How can a small helical protein grip a surface crowded with lysines, where nonpolar side chains come only in scattered patches? That is the problem posed by this site on IsdG, a heme-degrading monooxygenase from Bacillota. A binder must accommodate that positive charge while fitting against both helices and strands. All the structures and binding effects here come from computation, not measurement, and they may be mistaken.

The target sequence is: MFIETKKFTVKKGYAENIINKFSRPRNEDDTNERKKPQGLIDVTIMQKLRKEEHEEVIVMFRWESQEDHKNFKLSDAHKEGHKNKGEKPDFIINVSVDMYDVKHINM

We start from this 72-residue minibinder: MSEMEKLALKIREVYYSDEYNYDEIYKLAEKLGKIIKGVDAYLLLSILSDPDVSKKQFDRVYEEFIEVIKKQ

The two are predicted to dock like this:
């Protein structure tokens, strides 16, 4: 199991923008870029509860394997989903991307 | 400079351009992914080609990636 996390640090009041970006309803505009990729288990979106000057949202992608993540990143569907990424929103202060190999799950 | 290093430099140039274009990053990363070896190099490339990666993380990972591919 392979996990990718994206930690967004945003200006106060803007966590909803990140949450909405990654949780868009499938039934409103179910394009190819919205279909569940092969090997993606789920996406978990979490907002930090502790109140600070900035807000923090983690988007966690769970994959069956690293190969499935690699195949998605190289796919035409992934490319189409990121077309026109020419402008960065001013409310995003920082993004940290991390990847993990899952060694153990206690059940 | 090796072909791997040339492709990595082009990714960095596009990343820092005023007209950031993920399609160009993706094409460069696809070429580079076909010639690099090993899980470590792929993980670093995955971060360099991430559409959301911050400049701070990109810079740190870029230097690490260059060191890894010089050994190949």
């Amino acid at each position: 199991m392979f996990i990718e996390t994206k930690k967004f640090t945003v200006k106060k009041g803007y966590a909803e923008n990140i949450i909405n970006k990654f949780s868009r309803p499938r039934n409103e505009d179910d394009t190819n870029e919205r279909k569940k990729p092969q090997g993606l288990i789920d996406v978990t979106i979490m907002q930090k509860l502790r109140k600070e000057e900035h807000e923090e949202v983690i988007v966690m992608f769970r994959w069956e394997s690293q190969e499935d993540h690699k195949n998605f990143k190289l796919s035409d569907a992934h490319k189409e989903g990121h077309k026109n990424k020419g402008e960065k929103p001013d409310f995003i202060i920082n993004v940290s991307v991390d990847m993990y190999d899952v060694k153990h799950i206690n059940m | 400079m090796s072909e791997m290093e040339k492709l990595a430099l082009k990714i960095r140039e596009v990343y820092y351009s005023d007209e950031y274009n993920y399609d160009e990053i993706y094409k460069l990363a696809e070429k580079l992914g076909k010639i690099i070896k090993g899980v470590d190099a792929y993980l670093l490339l995955s971060i360099l080609s991430d559409p959301d990666v911050s400049k701070k993380q990109f810079d740190r990972v870029y230097e690490e990636f260059i060191e890894v591919i010089k050994k190949q």

Each trial edits the binder, beginning from the best design so far.

Trial 1, Y42D/I47V/D50A, is a predicted loss. In the starting binder, Y42 lies against the target's Q66 and K70, I47 rests on its M99, and D50 forms salt bridges with its K6 and K73. The edits shrink all three side chains and remove the charge behind those bridges. The variant cannot be placed reliably on the target, and we cannot blame any single edit.

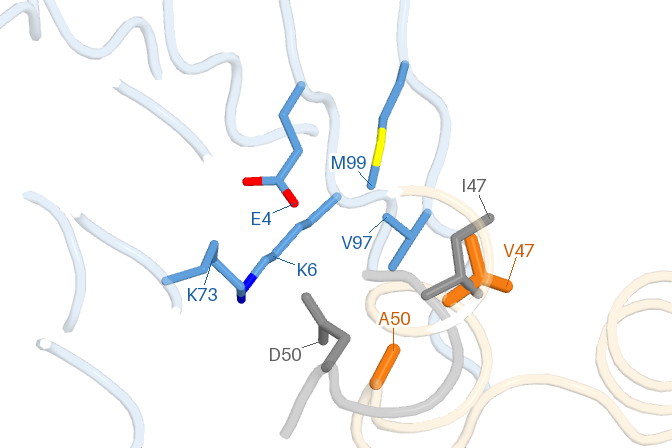
Binder edits D50A and I47V appear with old side chains in gray, new ones in orange, and target residues, including K6, K73 and M99, in blue. Dashes in these pictures mark polar contacts in a single prediction; the text counts only contacts that most of the models share.

Trial 2, E13K/E19K/Y26F, leaves predicted binding about the same and is not kept. Binder position 13 makes no lasting contact, K19 only grazes target G86, and Y20 leaves target K85. F26 still lies against target L74 and K79 but lacks the hydroxyl that bonded to the L74 backbone, suggesting that this bond is dispensable here.

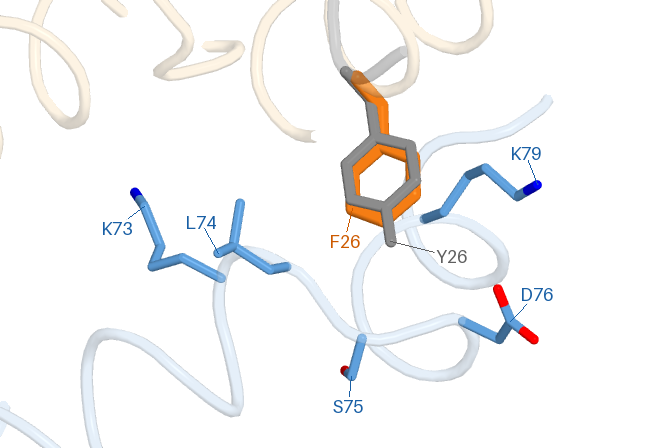
Y26F is shown beside target L74, S75 and K79.

Trial 3, Y42F/D52Y/Q57N, is predicted to be damaging. Originally, binder D52 pairs with target K6 and K21, while Q57 bonds to the backbone of target V97. Losing an acid between lysines is a plausible cost, but with three edits and no dependable model of the complex, the cause stays open.

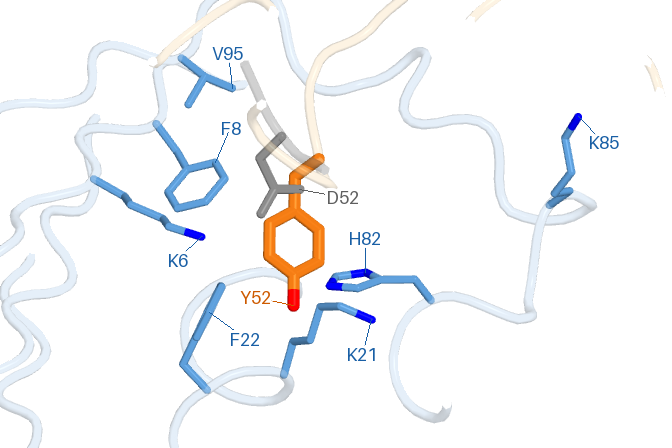
D52Y is shown among target K6, F8 and K21.

Trial 4, Y42W, brings a predicted gain. On the binder's third helix, tyrosine touched target Q66 and K70, whereas tryptophan touches K70 and L74. The larger ring probably makes better use of the leucine and the lysine's hydrocarbon stem. Although binder Y20 loses contact with target K85, we carry W42 forward.

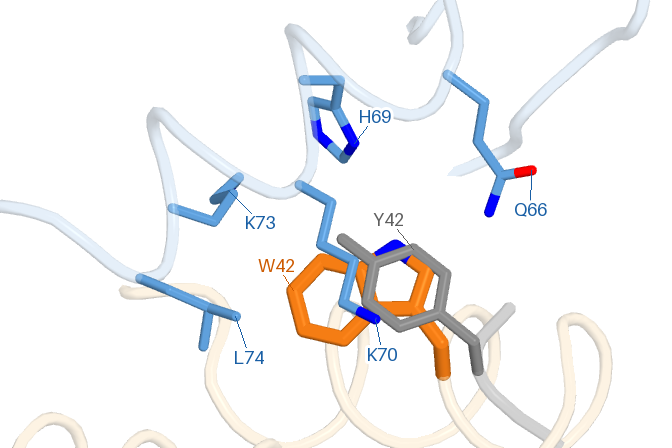
Y42W is shown with target Q66, K70 and L74.

In trial 5, L43E is expected to give a weaker binder. Leucine, also on the third helix, touches both F2 and M99 of the target, while glutamate keeps only M99. A carboxylate is likely a poor partner for this greasy patch.

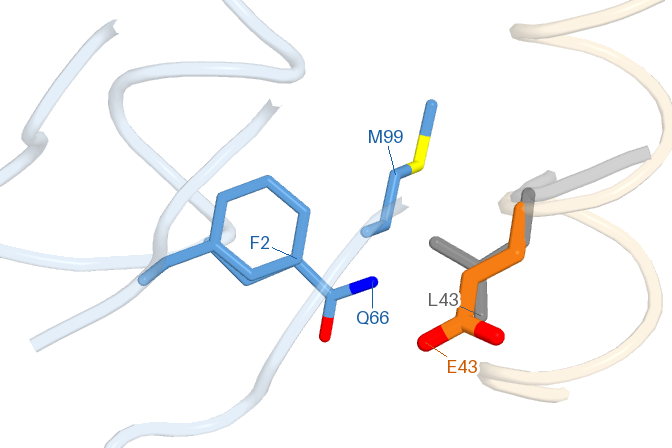
L43E is shown near target F2, Q66 and M99.

Trial 6, L43Y, is a predicted loss. Tyrosine likewise keeps target M99 and gives up F2, and the backbone of binder V53 loses a hydrogen bond to target K88. Leucine's shape may matter along with its nonpolar character, and it stays.

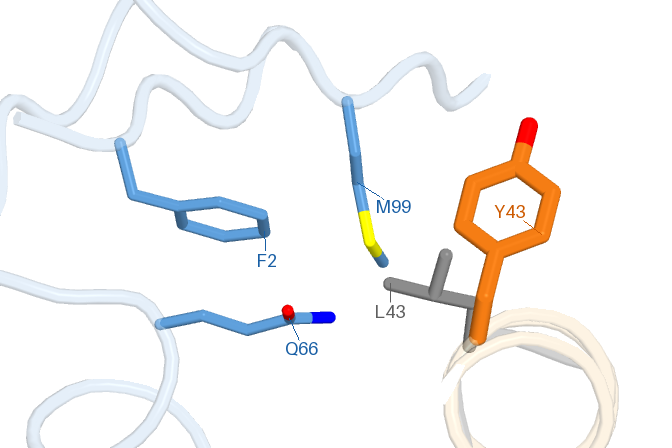
L43Y is shown near target F2, Q66 and M99.

With Q57N, trial 7 weakens predicted binding. Glutamine on the binder's fourth helix lies along target S96 and V97 and bonds to the V97 backbone. Asparagine, one methylene shorter, preserves the bond but loses the packing. A new contact between binder I47 and target V97 apparently does not compensate.

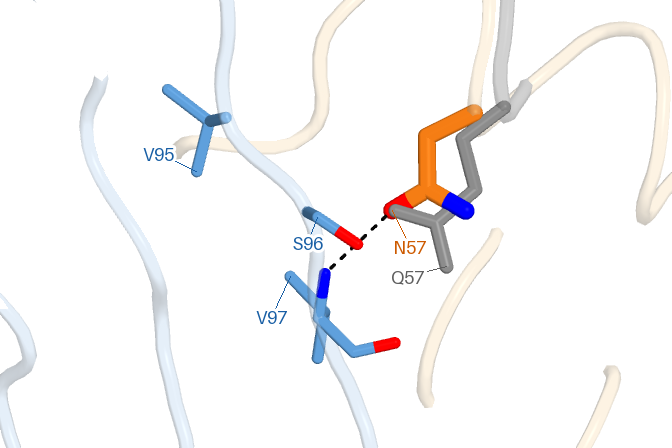
Q57N is shown along target V95, S96 and V97.

Trial 8, V39E/S54G, is predicted to be advantageous. Where valine scarcely reached target Q66, glutamate makes a hydrogen bond. In the binder's loop, glycine gives up serine's contact with target N94 and bonds backbone to backbone with target V95, perhaps helped by its flexibility. Either edit could be responsible, and both go forward.

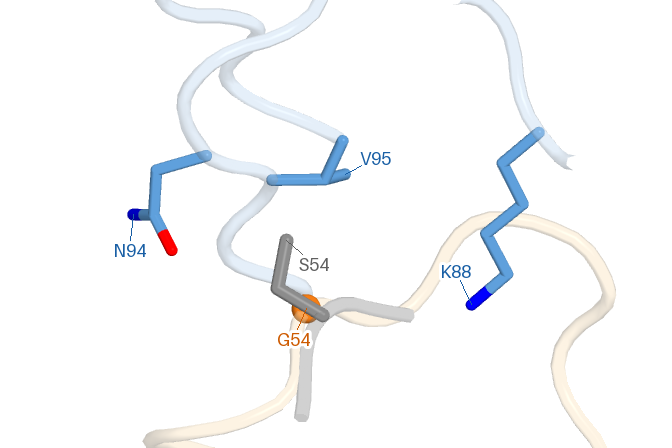
S54G is shown beside target K88, N94 and V95.

Trial 9 makes S46D/I47M, and the result is a predicted loss. Binder D46 gains a salt bridge to target K73 but also sits near the target's acidic E4. Meanwhile, M47 only brushes target M99, which isoleucine packed against. Repulsion, looser packing or both may outweigh the new bridge.

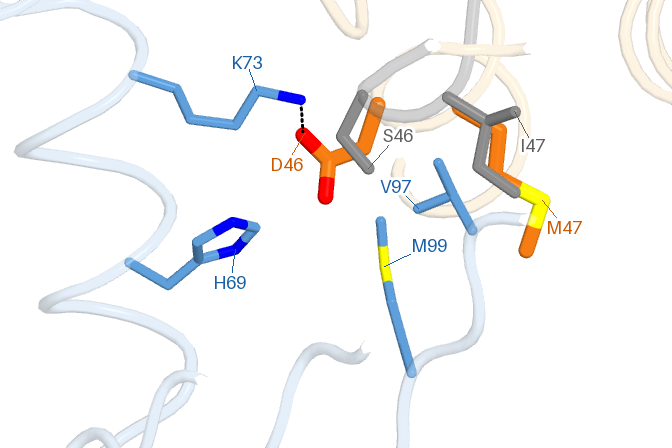
S46D and I47M are shown with target K73, V97 and M99.

The D23E/Q57N variant of trial 10 is expected to be a weaker binder. Either acid at binder position 23 hardly reaches target K79. N57 again keeps its hydrogen bond without packing against target V97, and binder I47 shifts from target M99 to V97. Given trial 7, Q57N is the likelier cause.

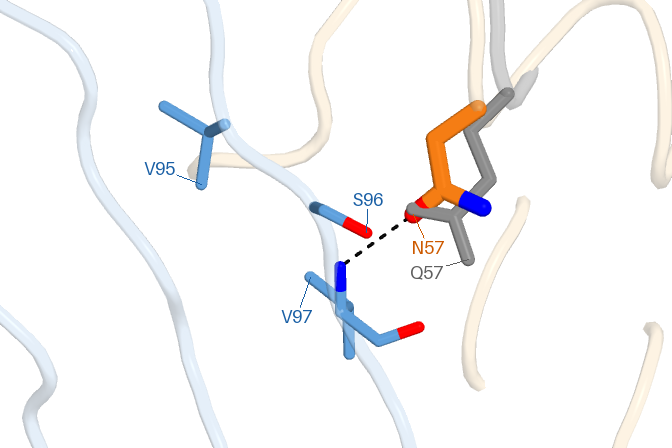
Q57N is shown with target V95, S96 and V97.

Trial 11, E30I/D52E, is predicted to be tolerated, without a gain, and is set aside. Binder position 30 still only skims target L74. E52 retains the salt bridges to target K6 and K21 and the contacts with F8 and V95, so acids of either length seem to serve.

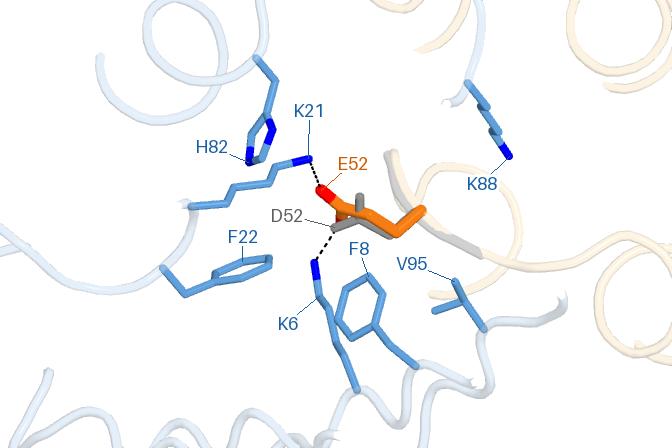
D52E is shown among target K6, F8, K21 and V95.

In trial 12, E30L makes no clear difference to predicted binding. Leucine does settle against target L74, which glutamate only grazed, but this extra nonpolar contact brings no evident benefit. The best design so far stands.

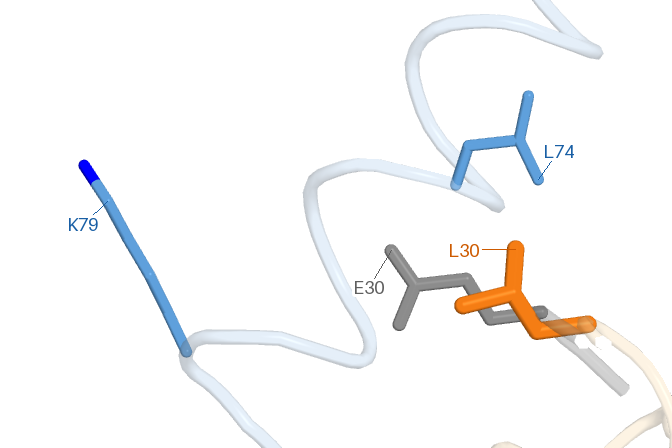
E30L is shown near target L74 and K79.

Trial 13, K27D/E30K/G33S, yields a predicted gain. All three edits lie on the binder's second helix. Position 27, previously without a stable partner, now forms a salt bridge with target K79. S33 meets target L74, while K30 lightly touches target L74 and D76. Elsewhere, binder Y22 gains a hydrogen bond to target H78, and Y26 and W42 add contacts with target S75 and K73, respectively. The charge reversal at 27 is an attractive explanation, but it is not isolated. We keep all three.

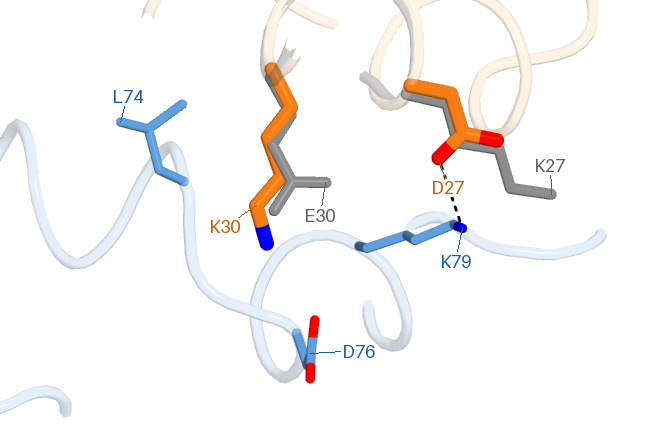
E30K and K27D are shown with target L74, D76 and K79.

Trial 14, Y22D, is predicted to be neutral. The binder trades tyrosine's contacts with target H78 and H82 for a salt bridge to target K83, and its Y20 gains a backbone hydrogen bond with target G86. The exchange appears roughly even, and Y22 stays.

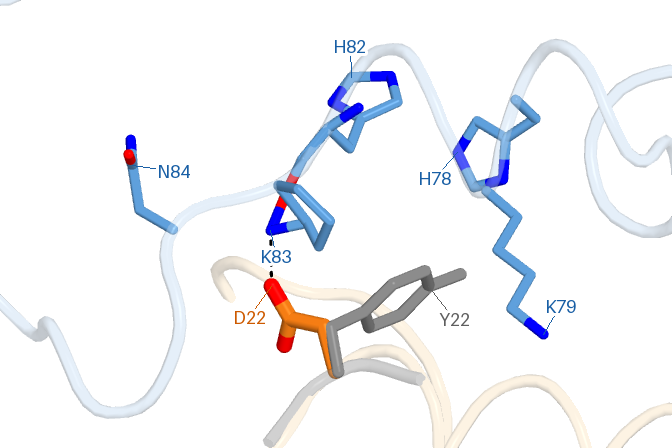
Y22D is shown beside target H78, H82 and K83.

In trial 15, D23I/Y26H is expected to make a stronger binder. Isoleucine touches target K79 and K83, as aspartate did. Histidine keeps tyrosine's packing and its hydrogen bonds to the backbone of target L74 and S75. These unchanged partners do not explain the gain, though new contacts elsewhere may contribute: binder P51 meets target H78, and D52 pairs with target K85. Both edits are retained.

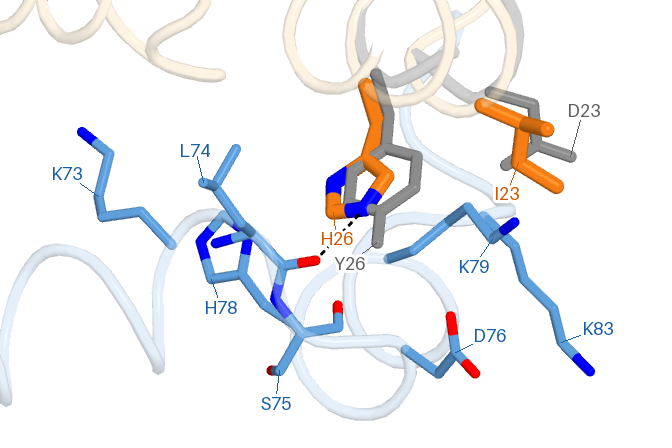
Y26H and D23I are shown with target L74, S75, K79 and K83.

Trial 16, I23Y/H26D/P51R, is predicted to be damaging. Binder Y23 loses target K83, and D26 abandons the backbone of target L74 and S75 for H82. R51 brings positive charge close to target K21, while the binder's links from Y22 to target H78 and from D52 to target K85 disappear. Any of these changes could contribute.

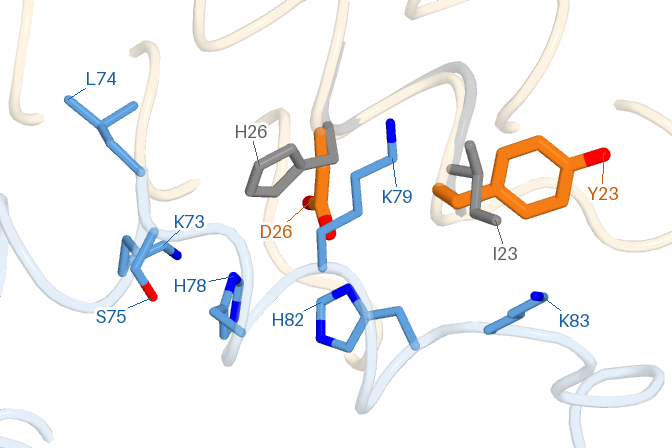
H26D and I23Y are shown with target L74, K79, H82 and K83.

Trial 17, H26E/P51D, comes out as a predicted loss. Binder E26 touches target A77 instead of bonding to the L74 and S75 backbone. D51 gains a salt bridge to target K6 but surrenders proline's contacts with target H78, H82 and K85. Added acid seems unable to repay the lost fit, though we cannot separate the two edits.

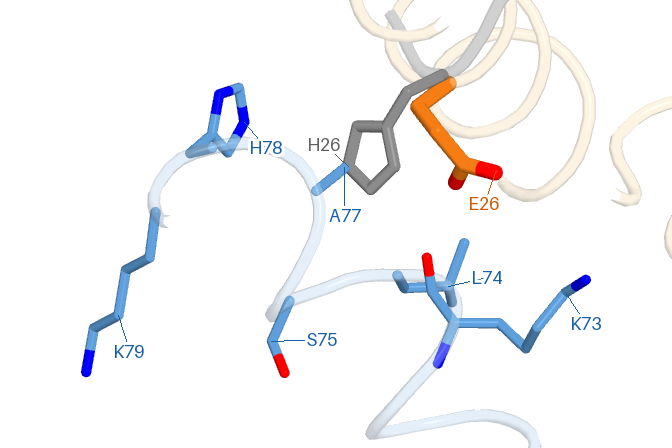
H26E is shown near target L74, S75 and A77.

The best design overall comes from trial 15 and carries D23I/Y26H/K27D/E30K/G33S/V39E/Y42W/S54G. It represents a large predicted gain over the start, with a confidently modelled interface.

Its sequence is: MSEMEKLALKIREVYYSDEYNYIEIHDLAKKLSKIIKGEDAWLLLSILSDPDVGKKQFDRVYEEFIEVIKKQ

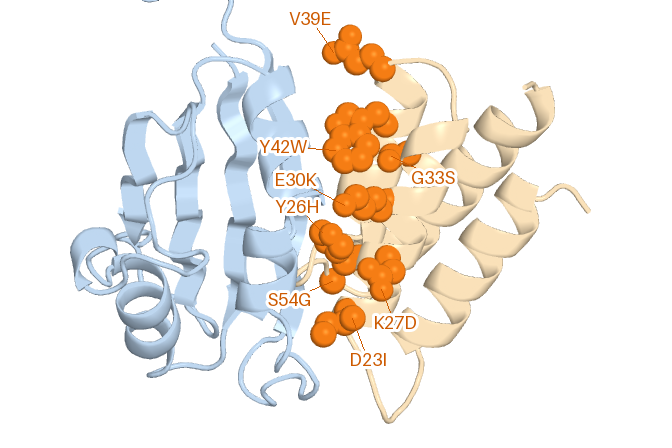
The final complex shows the target in pale blue and the binder in pale orange, with side chains that differ from the start as orange spheres.

So what does this target want? Against its helices, the predictions favor tryptophan at binder position 42, covering target K70, K73 and L74, and a ring such as histidine at 26. They favor acids placed to meet lysines: binder D27 with target K79, D50 with target K6 and K73, and either acid at 52 with target K6 and K21. Binder I23, K30, S33, E39 and P51 complete the preferred arrangement, although their support, like that for these acids and H26, comes from combined edits.

Along the target's strands, the predictions favor aliphatic L43 and I47 on the binder against target M99, glycine at 54 beside the backbone of target V95, and glutamine's full reach at 57. They argue against glutamate or tyrosine at 43 and asparagine at 57, and, less directly, against acids at 26 or 46 and charged replacements for P51. Even among so many lysines, a new salt bridge seems to help only when the surrounding packing survives.